A tyrosine on a loop of a DUF771 domain-containing protein is the landmark of this binding site. Both chains of the starting antibody Fv reach it, and the interface spreads from there onto neighbouring loop residues and helices. Every structure and binding effect described here is a computed prediction, with no experimental measurement behind it.

Target: MSEWWSTKDVVKRYKHDMRWLKKNILEKPEFMEILRYRMVMYAGDGGKDWTFEPVKFSEFMRNYFPEIAKGIGE

Starting antibody: VH: QITLKESGPTLVKPTQTLTLTCTFSGFSLSTPGVLVSWIRQPPGKALEWLALILPNNFKFNNPSLKSRLTVTKDTSKNQVVLTMTNMDPVDTATYYCARGRSARGLHYWGQGTLVTVSS VL: DIQMTQSPSSLSTSVGDRVTITCRASQGVNKALAWYQQKPGKAPKLLIYEVSKLQSGVASRFSGSGSGTDFTFTISSLQPEDVATYFCQQGFGLQDTFGQGTKLEIK

Predicted complex (target, then binder):
């Protein structure tokens, strides 16, 4: 198991804070069904901190949020 | 009612390519969070996961078989297709498709199709 | 690659007995752990997901527990219809894997 990204890594990479990422992506029910346990460890699911599997989560972001994944941000 | 059905050849010769189709009814393959898995089971033996596919073409393959496996979907036909190259008699098994949600296991299974690999 | 090791491989016990089956993962799988029942000639049936959550329509005598790498499946009081093979399955990260199975019989 390679190192998973922290919230700091994700915030820096996608240029949105965690409040924005949770509201618009991570805590949307339709995306949680894709992300939870496979690509994203949600805080409380076995640890205190969010962690992100870098290969599959980055692919998810490129497919669903290409503007953000390219570093354009909004 | 959600149903899944595997279809394809029941007899394959060694070295041939197997193509199996899973046809779904009662839901759309575009439904968010839905995953489809292929699993096989040699007679009298354990289940072996082969591959899975998510709505946006996210694919996970069993690493011990990854060069032999291709999984694709055709949303217009509500089908997922497994292709497995270079079949060998050890690949004789019942092949299942199954549907689940990422955290919720595989709740819906097809009936399975026995594929025999012999001369 | 995450390996799942089930114990025991087979088990013969009496109606009414408590049955315990274990799975050990080669690395942590968090809560991405499910248990299946399979009767001869049938597809597997999901019993438990997320370690301990009972699938709808599944009898309450079935339960699951554990965390990290060590997981337990329990039948509180064995019934005749519980004769089957049982599998654990992990779905953490990039791959799924099943345990090798436990064949459960009645003496």
């Amino acid at each position: 198991m390679s190192e998973w990204w922290s919230t700091k890594d994700v915030v820096k990479r996608y240029k949105h804070d965690m409040r924005w990422l949770k509201k618009n992506i991570l805590e949307k029910p339709e995306f949680m069904e894709i992300l939870r346990y496979r690509m994203v460890m949600y805080a409380g699911d076995g640890g205190k901190d969010w962690t992100f599997e870098p290969v599959k989560f980055s692919e998810f972001m490129r497919n669903y949020f290409p503007e953000i994944a390219k570093g354009i941000g909004e | 009612q959600i149903t899944l059905k595997e279809s394809g050849p029941t007899l394959v010769k060694p070295t041939q390519t197997l193509t199996l189709t899973c046809t779904f009814s009662g839901f759309s393959l575009s439904t968010p969070g839905v995953l489809v898995s292929w699993i096989r089971q040699p007679p009298g033996k354990a289940l072996e996961w082969l591959a899975l596919i998510l709505p946006n073409n996210f694919k996970f393959n069993n690493p011990s078989l990854k060069s032999r496996l291709t999984v694709t979907k055709d949303t217009s036909k509500n089908q997922v297709v497994l292709t497995m190259t270079n079949m060998d008699p050890v690949d004789t098994a019942t092949y299942y498709c199954a549907r689940g949600r990422s955290a919720r296991g595989l709740h819906y299974w097809g009936q399975g199709t026995l594929v025999t690999v012999s001369s | 690659d995450i390996q799942m090791t089930q114990s025991p491989s087979s088990l013969s016990t009496s109606v009414g007995d408590r049955v315990t089956i274990t799975c050990r993962a080669s690395q942590g799988v968090n809560k991405a752990l499910a248990w299946y029942q399979q009767k001869p000639g049938k597809a597997p049936k999901l019993l438990i997901y997320e370690v301990s959550k009972l699938q709808s329509g599944v009898a309450s005598r079935f339960s699951g527990s554990g965390s990290g790498t060590d997981f337990t499946f329990t039948i509180s009081s064995l019934q005749p219809e519980d004769v089957a093979t049982y599998f654990c399955q992990q779905g953490f990260g990039l791959q799924d894997t099943f345990g090798q199975g436990t064949k459960l019989e009645i003496k």

Antibody residues carry H: or L: for the heavy or light chain and are numbered sequentially along each. Residues without a prefix, such as that tyrosine, Tyr37, belong to the target. Each candidate is made from the running best, initially the starting antibody.

The first swap, H:F60Y, adds a hydroxyl to a CDR-H2 ring that lies against Arg38 and Lys56. Predicted affinity decreases relative to the starting design. The variant cannot be placed on the target with confidence, so its contacts are unknown, but there may be no room or partner for the hydroxyl.

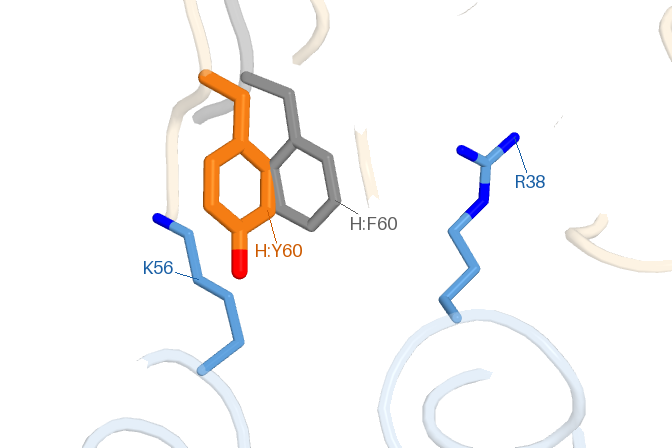
H:F60Y is laid onto the earlier pose, with the old side chain in gray, the new one in orange and the target's Arg38 and Lys56 in blue. The close-ups each come from a single predicted structure, whose polar contacts are dashed; the text goes by what most predictions agree on, which may be fewer bonds.

L:N30D + L:D96F changes two light-chain loops. L:Asn30 in CDR-H1's light-chain counterpart, CDR-L1, touches Met41 and hydrogen-bonds to the Asp45 backbone, while L:Asp96 in CDR-L3 forms a salt bridge with Arg38. The computed effect on binding is strongly negative, and no reliable pose emerges. Putting a negative charge near Asp45 could hurt, as could taking away Arg38's partner, and the pair does not separate the two.

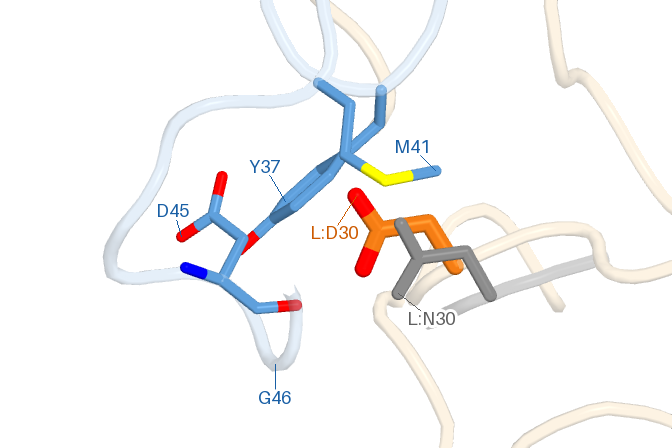
L:N30D is shown with Tyr37, Met41, Asp45 and Gly46.

H:G33R + H:F60E replaces a CDR-H1 glycine that grazes Glu30, Glu33 and Ile34, along with the ring against Arg38 and Lys56. As modelled, this variant looks like a worse binder than the running best. Its placement is uncertain too. Both new charges seem complementary on paper, but they may not make up for lost ring packing or crowding where the glycine was.

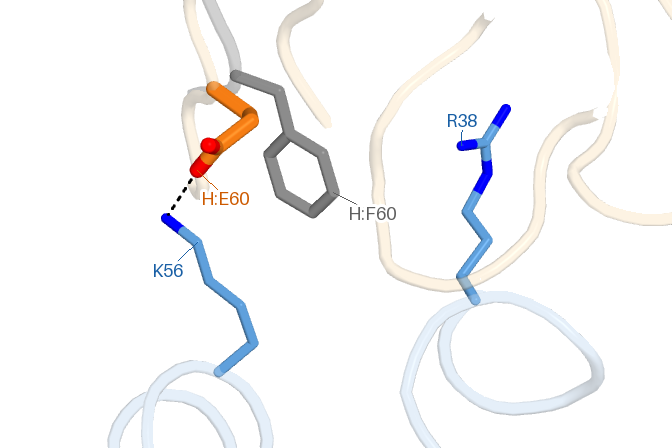
H:F60E is shown beside Arg38 and Lys56.

L:N30S shortens the CDR-L1 side chain that meets Met41 and the Asp45 backbone. Predicted affinity improves, and this candidate becomes the running best. Serine keeps both interactions and also rests against Tyr37, so a smaller polar group plausibly fits this loop more closely. The gain comes even though H:Arg101 stops packing against Glu33 and H:Ser102 loses its hydrogen bond to Arg38.

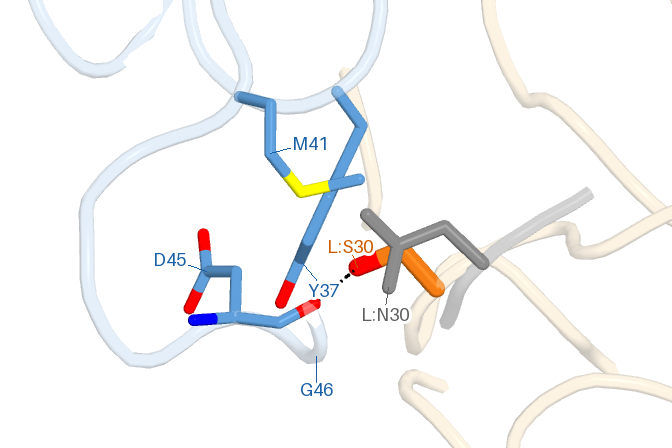
L:N30S sits among Tyr37, Met41, Asp45 and Gly46.

H:P32W puts a large ring into CDR-H1, where proline touches Glu30 and Ile34. It does essentially nothing to predicted binding, so proline stays. Tryptophan keeps those contacts, reaches Tyr64 and hydrogen-bonds to the Glu30 backbone. Meanwhile H:Phe58 loses touch with Ile34, which may offset the additions.

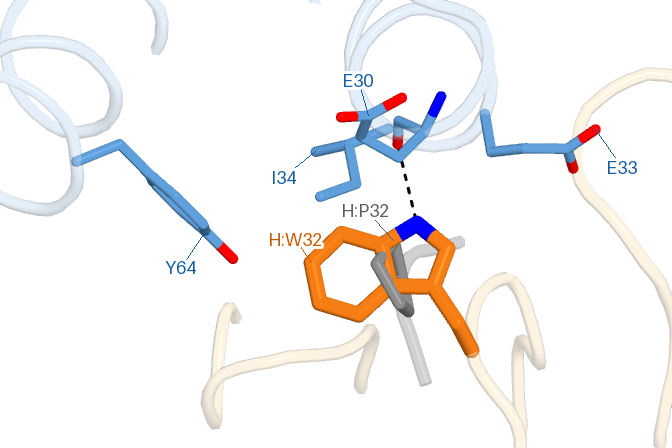
H:P32W is shown with Glu30, Glu33, Ile34 and Tyr64.

H:K59G removes the side chain of a CDR-H2 residue whose backbone hydrogen-bonds to Lys56. Computed affinity falls compared with the running best. The backbone bond survives, CDR-H3 gains contacts with Glu33, and H:Phe58 leaves Ile34. These shifts give no clear explanation, though glycine's flexibility may make the loop costlier to hold in its bound shape.

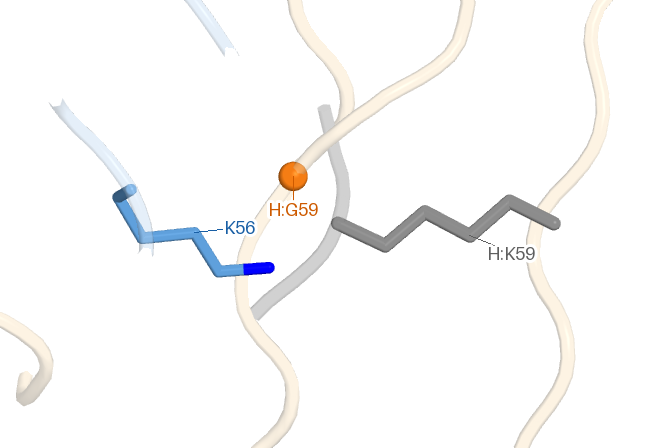
H:K59G appears next to Lys56.

H:R101T exchanges a CDR-H3 arginine, salt-bridged to Glu33, for a short neutral residue. The predicted effect on binding is negative. Threonine hardly reaches Glu33, and the salt bridge from H:Arg104 to the same glutamate also disappears. The likely cost is leaving that acidic side chain without its positive partners.

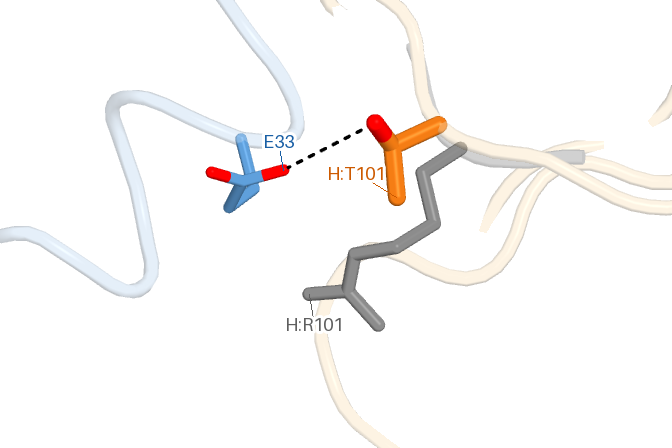
H:R101T is shown with Glu33.

L:F92K replaces a CDR-L3 ring nestled against Trp4, Tyr37 and Met41. In the prediction, the variant looks like a weaker binder than the running best. Lysine retains only the Met41 contact. A flexible chain with a charged tip is probably a poor substitute for a flat ring on this patch of aromatic and nonpolar groups.

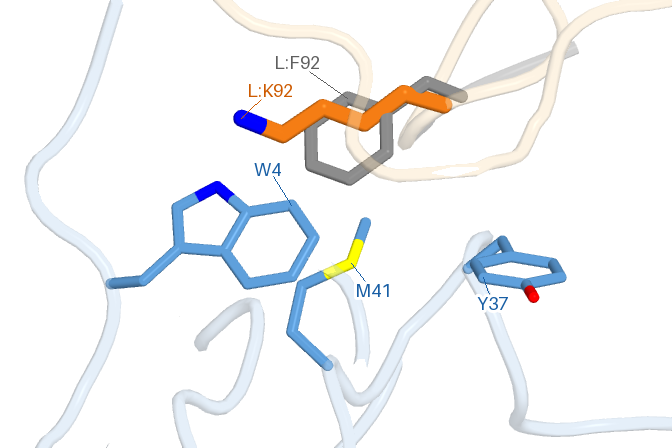
L:F92K is shown alongside Trp4, Tyr37 and Met41.

H:F58M trades a rigid ring for a flexible hydrophobic chain in CDR-H2, where the phenylalanine contacts Ile34, Met39, Glu59 and the target's own Phe60. Modelled affinity improves over the running best, and the swap is carried forward with L:N30S. Methionine gives up Ile34, adds Lys56 and keeps the rest.

Around it, H:Leu54 now meets Ile34, H:Phe60 reaches Met39, and H:Ser102 makes a backbone-to-backbone hydrogen bond with Glu33, although H:Arg101 loses its salt bridge. The pliable side chain may be letting its neighbours settle more snugly.

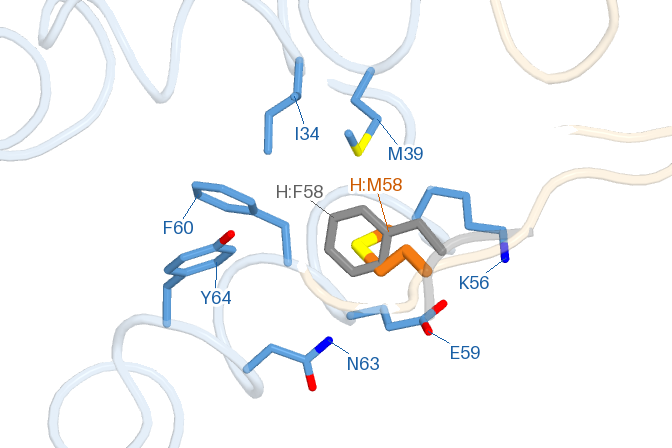
H:F58M is shown with nearby residues including Ile34, Met39, Lys56, Glu59 and the target's Phe60.

H:F60L puts a smaller hydrophobic residue in place of the ring that now spans Arg38, Met39 and Lys56. This is predicted to reduce binding. Leucine holds on to Arg38 and Lys56 but misses Met39, and H:Leu54 comes away from Ile34. Being nonpolar seems insufficient here without the ring's reach and shape.

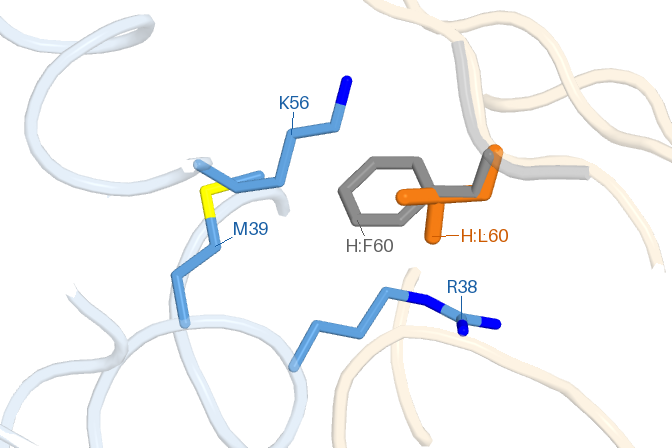
H:F60L appears with Arg38, Met39 and Lys56.

H:L35D introduces an acid at a CDR-H1 position where leucine only brushes Arg38. Predicted affinity drops sharply from the running best. Aspartate does form a salt bridge with Arg38, but the contacts of H:Leu54 with Ile34 and H:Phe60 with Met39 vanish, and H:Ser102 shifts its hydrogen bond from the backbone of Glu33 to that of Arg36. Stripping water from a carboxylate is expensive, and an arginine already paired with L:Asp96 may offer little in return.

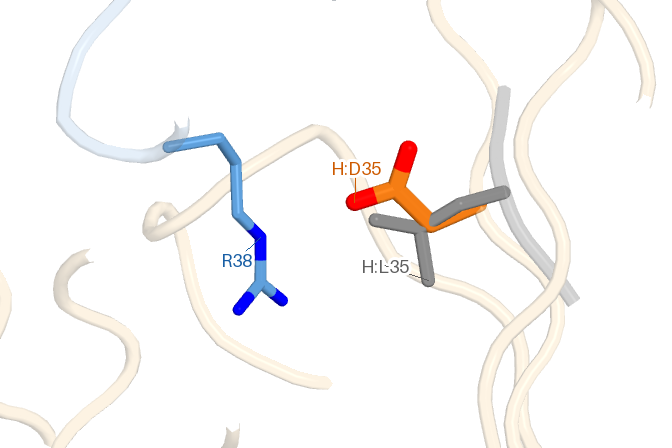
H:L35D is shown beside Arg38.

H:R101K keeps the positive charge of the CDR-H3 arginine, which at this stage simply leans on Glu33. The computed effect on binding is neutral, and arginine stays. Lysine makes the same contact. Taken with the earlier threonine result, this suggests that length or charge matters more than arginine's particular head group.

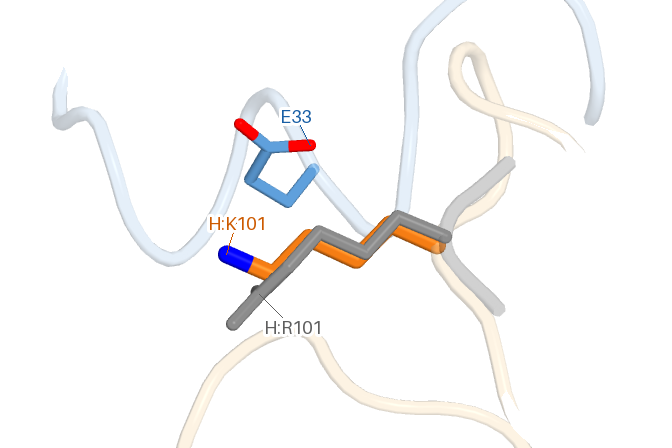
H:R101K is shown next to Glu33.

L:G91W adds bulk at a CDR-L3 glycine that has only glancing contact with Tyr37 and Arg38. As modelled, it looks like neither a better nor a worse binder, and it is not kept. Tryptophan presses against both residues, but H:Ala103 loses Tyr37 and L:Ser30 loses Met41. The new packing appears to come at the expense of the old.

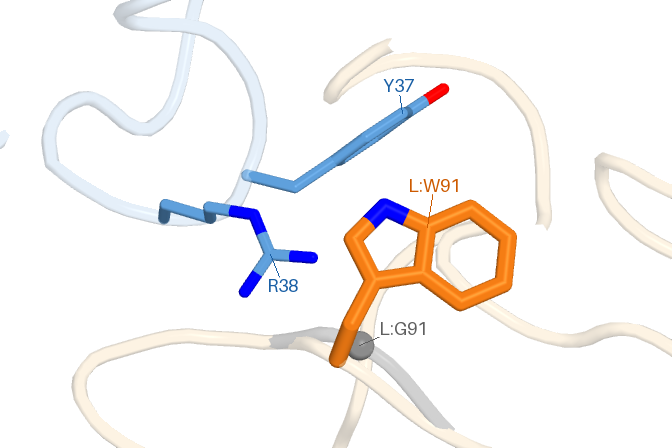
L:G91W is shown with Tyr37 and Arg38.

L:L94Y enlarges a CDR-L3 leucine lying against Glu53 and Lys56. Predicted affinity is greatly diminished versus the running best. Tyrosine touches the same residues, so the contacts do not explain the loss. Its longer, stiffer side chain may simply be hard to accommodate.

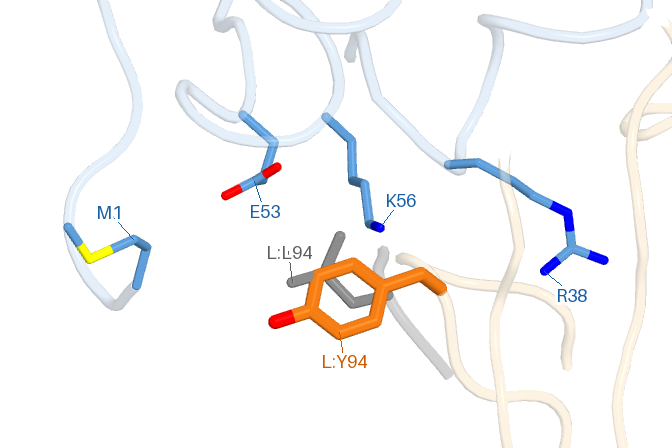
L:L94Y appears with Met1, Arg38, Glu53 and Lys56.

H:R104W + L:D96E alters the CDR-H3 arginine salt-bridged to Glu33 and the CDR-L3 aspartate salt-bridged to Arg38. Together they severely reduce predicted binding, and the variant has no dependable pose. Tryptophan removes a charge, while glutamate keeps one but moves it outward. Either could disrupt the pairing, and neither can be blamed alone.

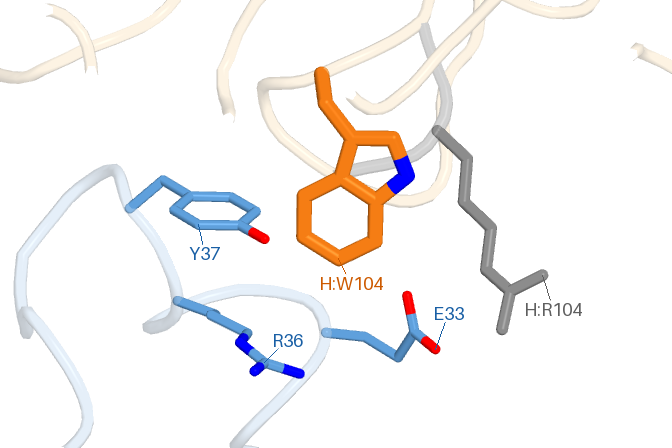
H:R104W is laid onto the earlier pose near Glu33, Arg36 and Tyr37.

H:L54W + H:N56T changes CDR-H2, where the leucine touches Ile34 and the asparagine touches Tyr64. Computed affinity decreases against the running best. Yet both contacts persist, with tryptophan also reaching Arg38 and threonine packing against and hydrogen-bonding to Asn63. Elsewhere H:Phe60 loses Met39 and the hydrogen bonds around Glu33 and Arg38 rearrange, a disturbance that may outweigh the local gains.

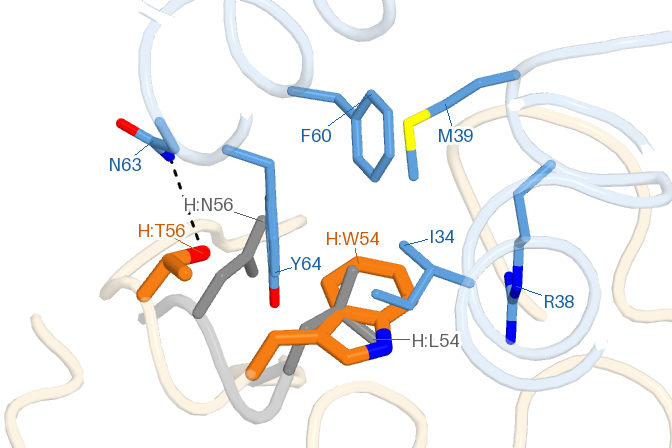
H:L54W + H:N56T is shown with Ile34, Arg38, Met39, Phe60, Asn63 and Tyr64 of the target.

H:N56R + H:S102G lengthens the residue beside Tyr64 and trims a CDR-H3 serine that currently hydrogen-bonds to Arg38 and the Glu33 backbone. In the prediction this looks like a better binder, and it becomes the running best. Arginine lies along Asn63 and Tyr64 and hydrogen-bonds to the Asn63 backbone. Glycine gives up the serine's bonds and scarcely meets Glu33, while H:Leu54 loses Ile34 and H:Met58 loses Lys56. Arginine's hold on the helix is a tempting explanation, but glycine might also relax CDR-H3, so the credit belongs to the pair.

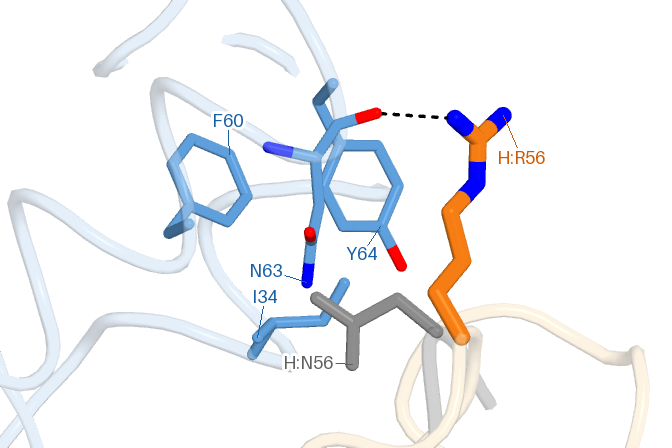
H:N56R is shown with the target's Ile34, Phe60, Asn63 and Tyr64.

H:M58L + L:S30N puts a branched residue where methionine meets Met39, Glu59 and the target's Phe60, and restores asparagine where serine meets Tyr37, Met41 and the Asp45 backbone. As modelled, the variant looks like a far worse binder than the running best. Leucine loses methionine's contacts and touches Tyr64 instead, and asparagine keeps the packing but lacks the Asp45 bond. Despite some new contacts elsewhere, the hydrogen bonds from H:Arg56 to Asn63 and from L:Glu50 to Tyr37 also go. Both swaps may contribute.

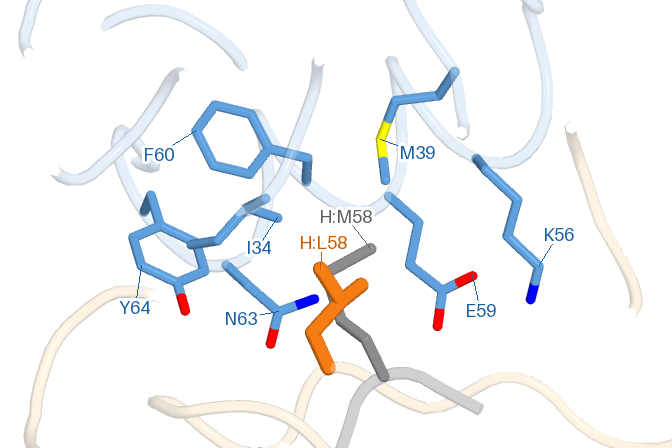
H:M58L is shown among target residues including Met39, Glu59, Phe60 and Tyr64.

The best design overall carries H:N56R + H:F58M + H:S102G + L:N30S. It is predicted to bind far better than the starting antibody, and its interface is modelled with confidence.

Final antibody: VH: QITLKESGPTLVKPTQTLTLTCTFSGFSLSTPGVLVSWIRQPPGKALEWLALILPRNMKFNNPSLKSRLTVTKDTSKNQVVLTMTNMDPVDTATYYCARGRGARGLHYWGQGTLVTVSS VL: DIQMTQSPSSLSTSVGDRVTITCRASQGVSKALAWYQQKPGKAPKLLIYEVSKLQSGVASRFSGSGSGTDFTFTISSLQPEDVATYFCQQGFGLQDTFGQGTKLEIK

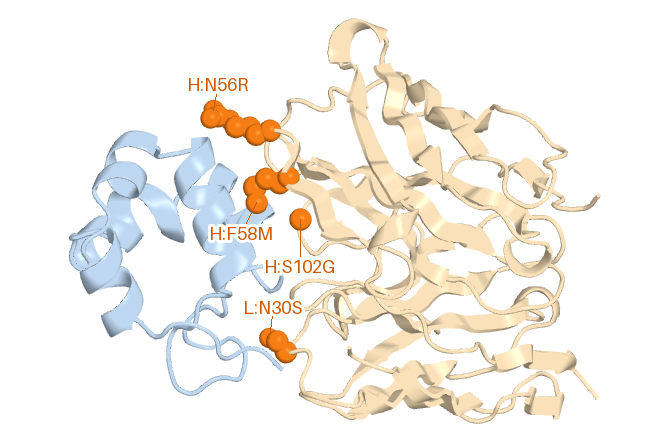
The whole final complex shows the target in pale blue and the antibody in pale orange, with side chains that differ from the start as orange spheres.

Around Tyr37 and Met41, the predictions favor close packing by the light chain. They prefer phenylalanine to lysine at L:92, and a small polar serine at L:30 that can bond to the Asp45 backbone. Tyr37 is further held by L:Lys31, L:Ala32, L:Glu50, the L:Gly93 backbone and H:Ala103.

Around Met39 and Lys56, they favor hydrophobic side chains of particular shapes: flexible methionine at H:58, phenylalanine at H:60 and leucine at L:94. Among the charges, they favor keeping L:Asp96 opposite Arg38 and H:Arg104 opposite Glu33, with either long basic residue at H:101. Arginine at H:56, reaching Asn63 and Tyr64, is favored in combination with glycine at H:102. The evidence for L:96 and H:104 likewise comes only from paired swaps.

The predictions argue against an acid at H:35, glycine at H:59, threonine at H:101 and tyrosine at H:60 or L:94, and they show no benefit from tryptophan at H:32 or L:91. On this target, an added ring or salt bridge should be weighed against the packing it displaces.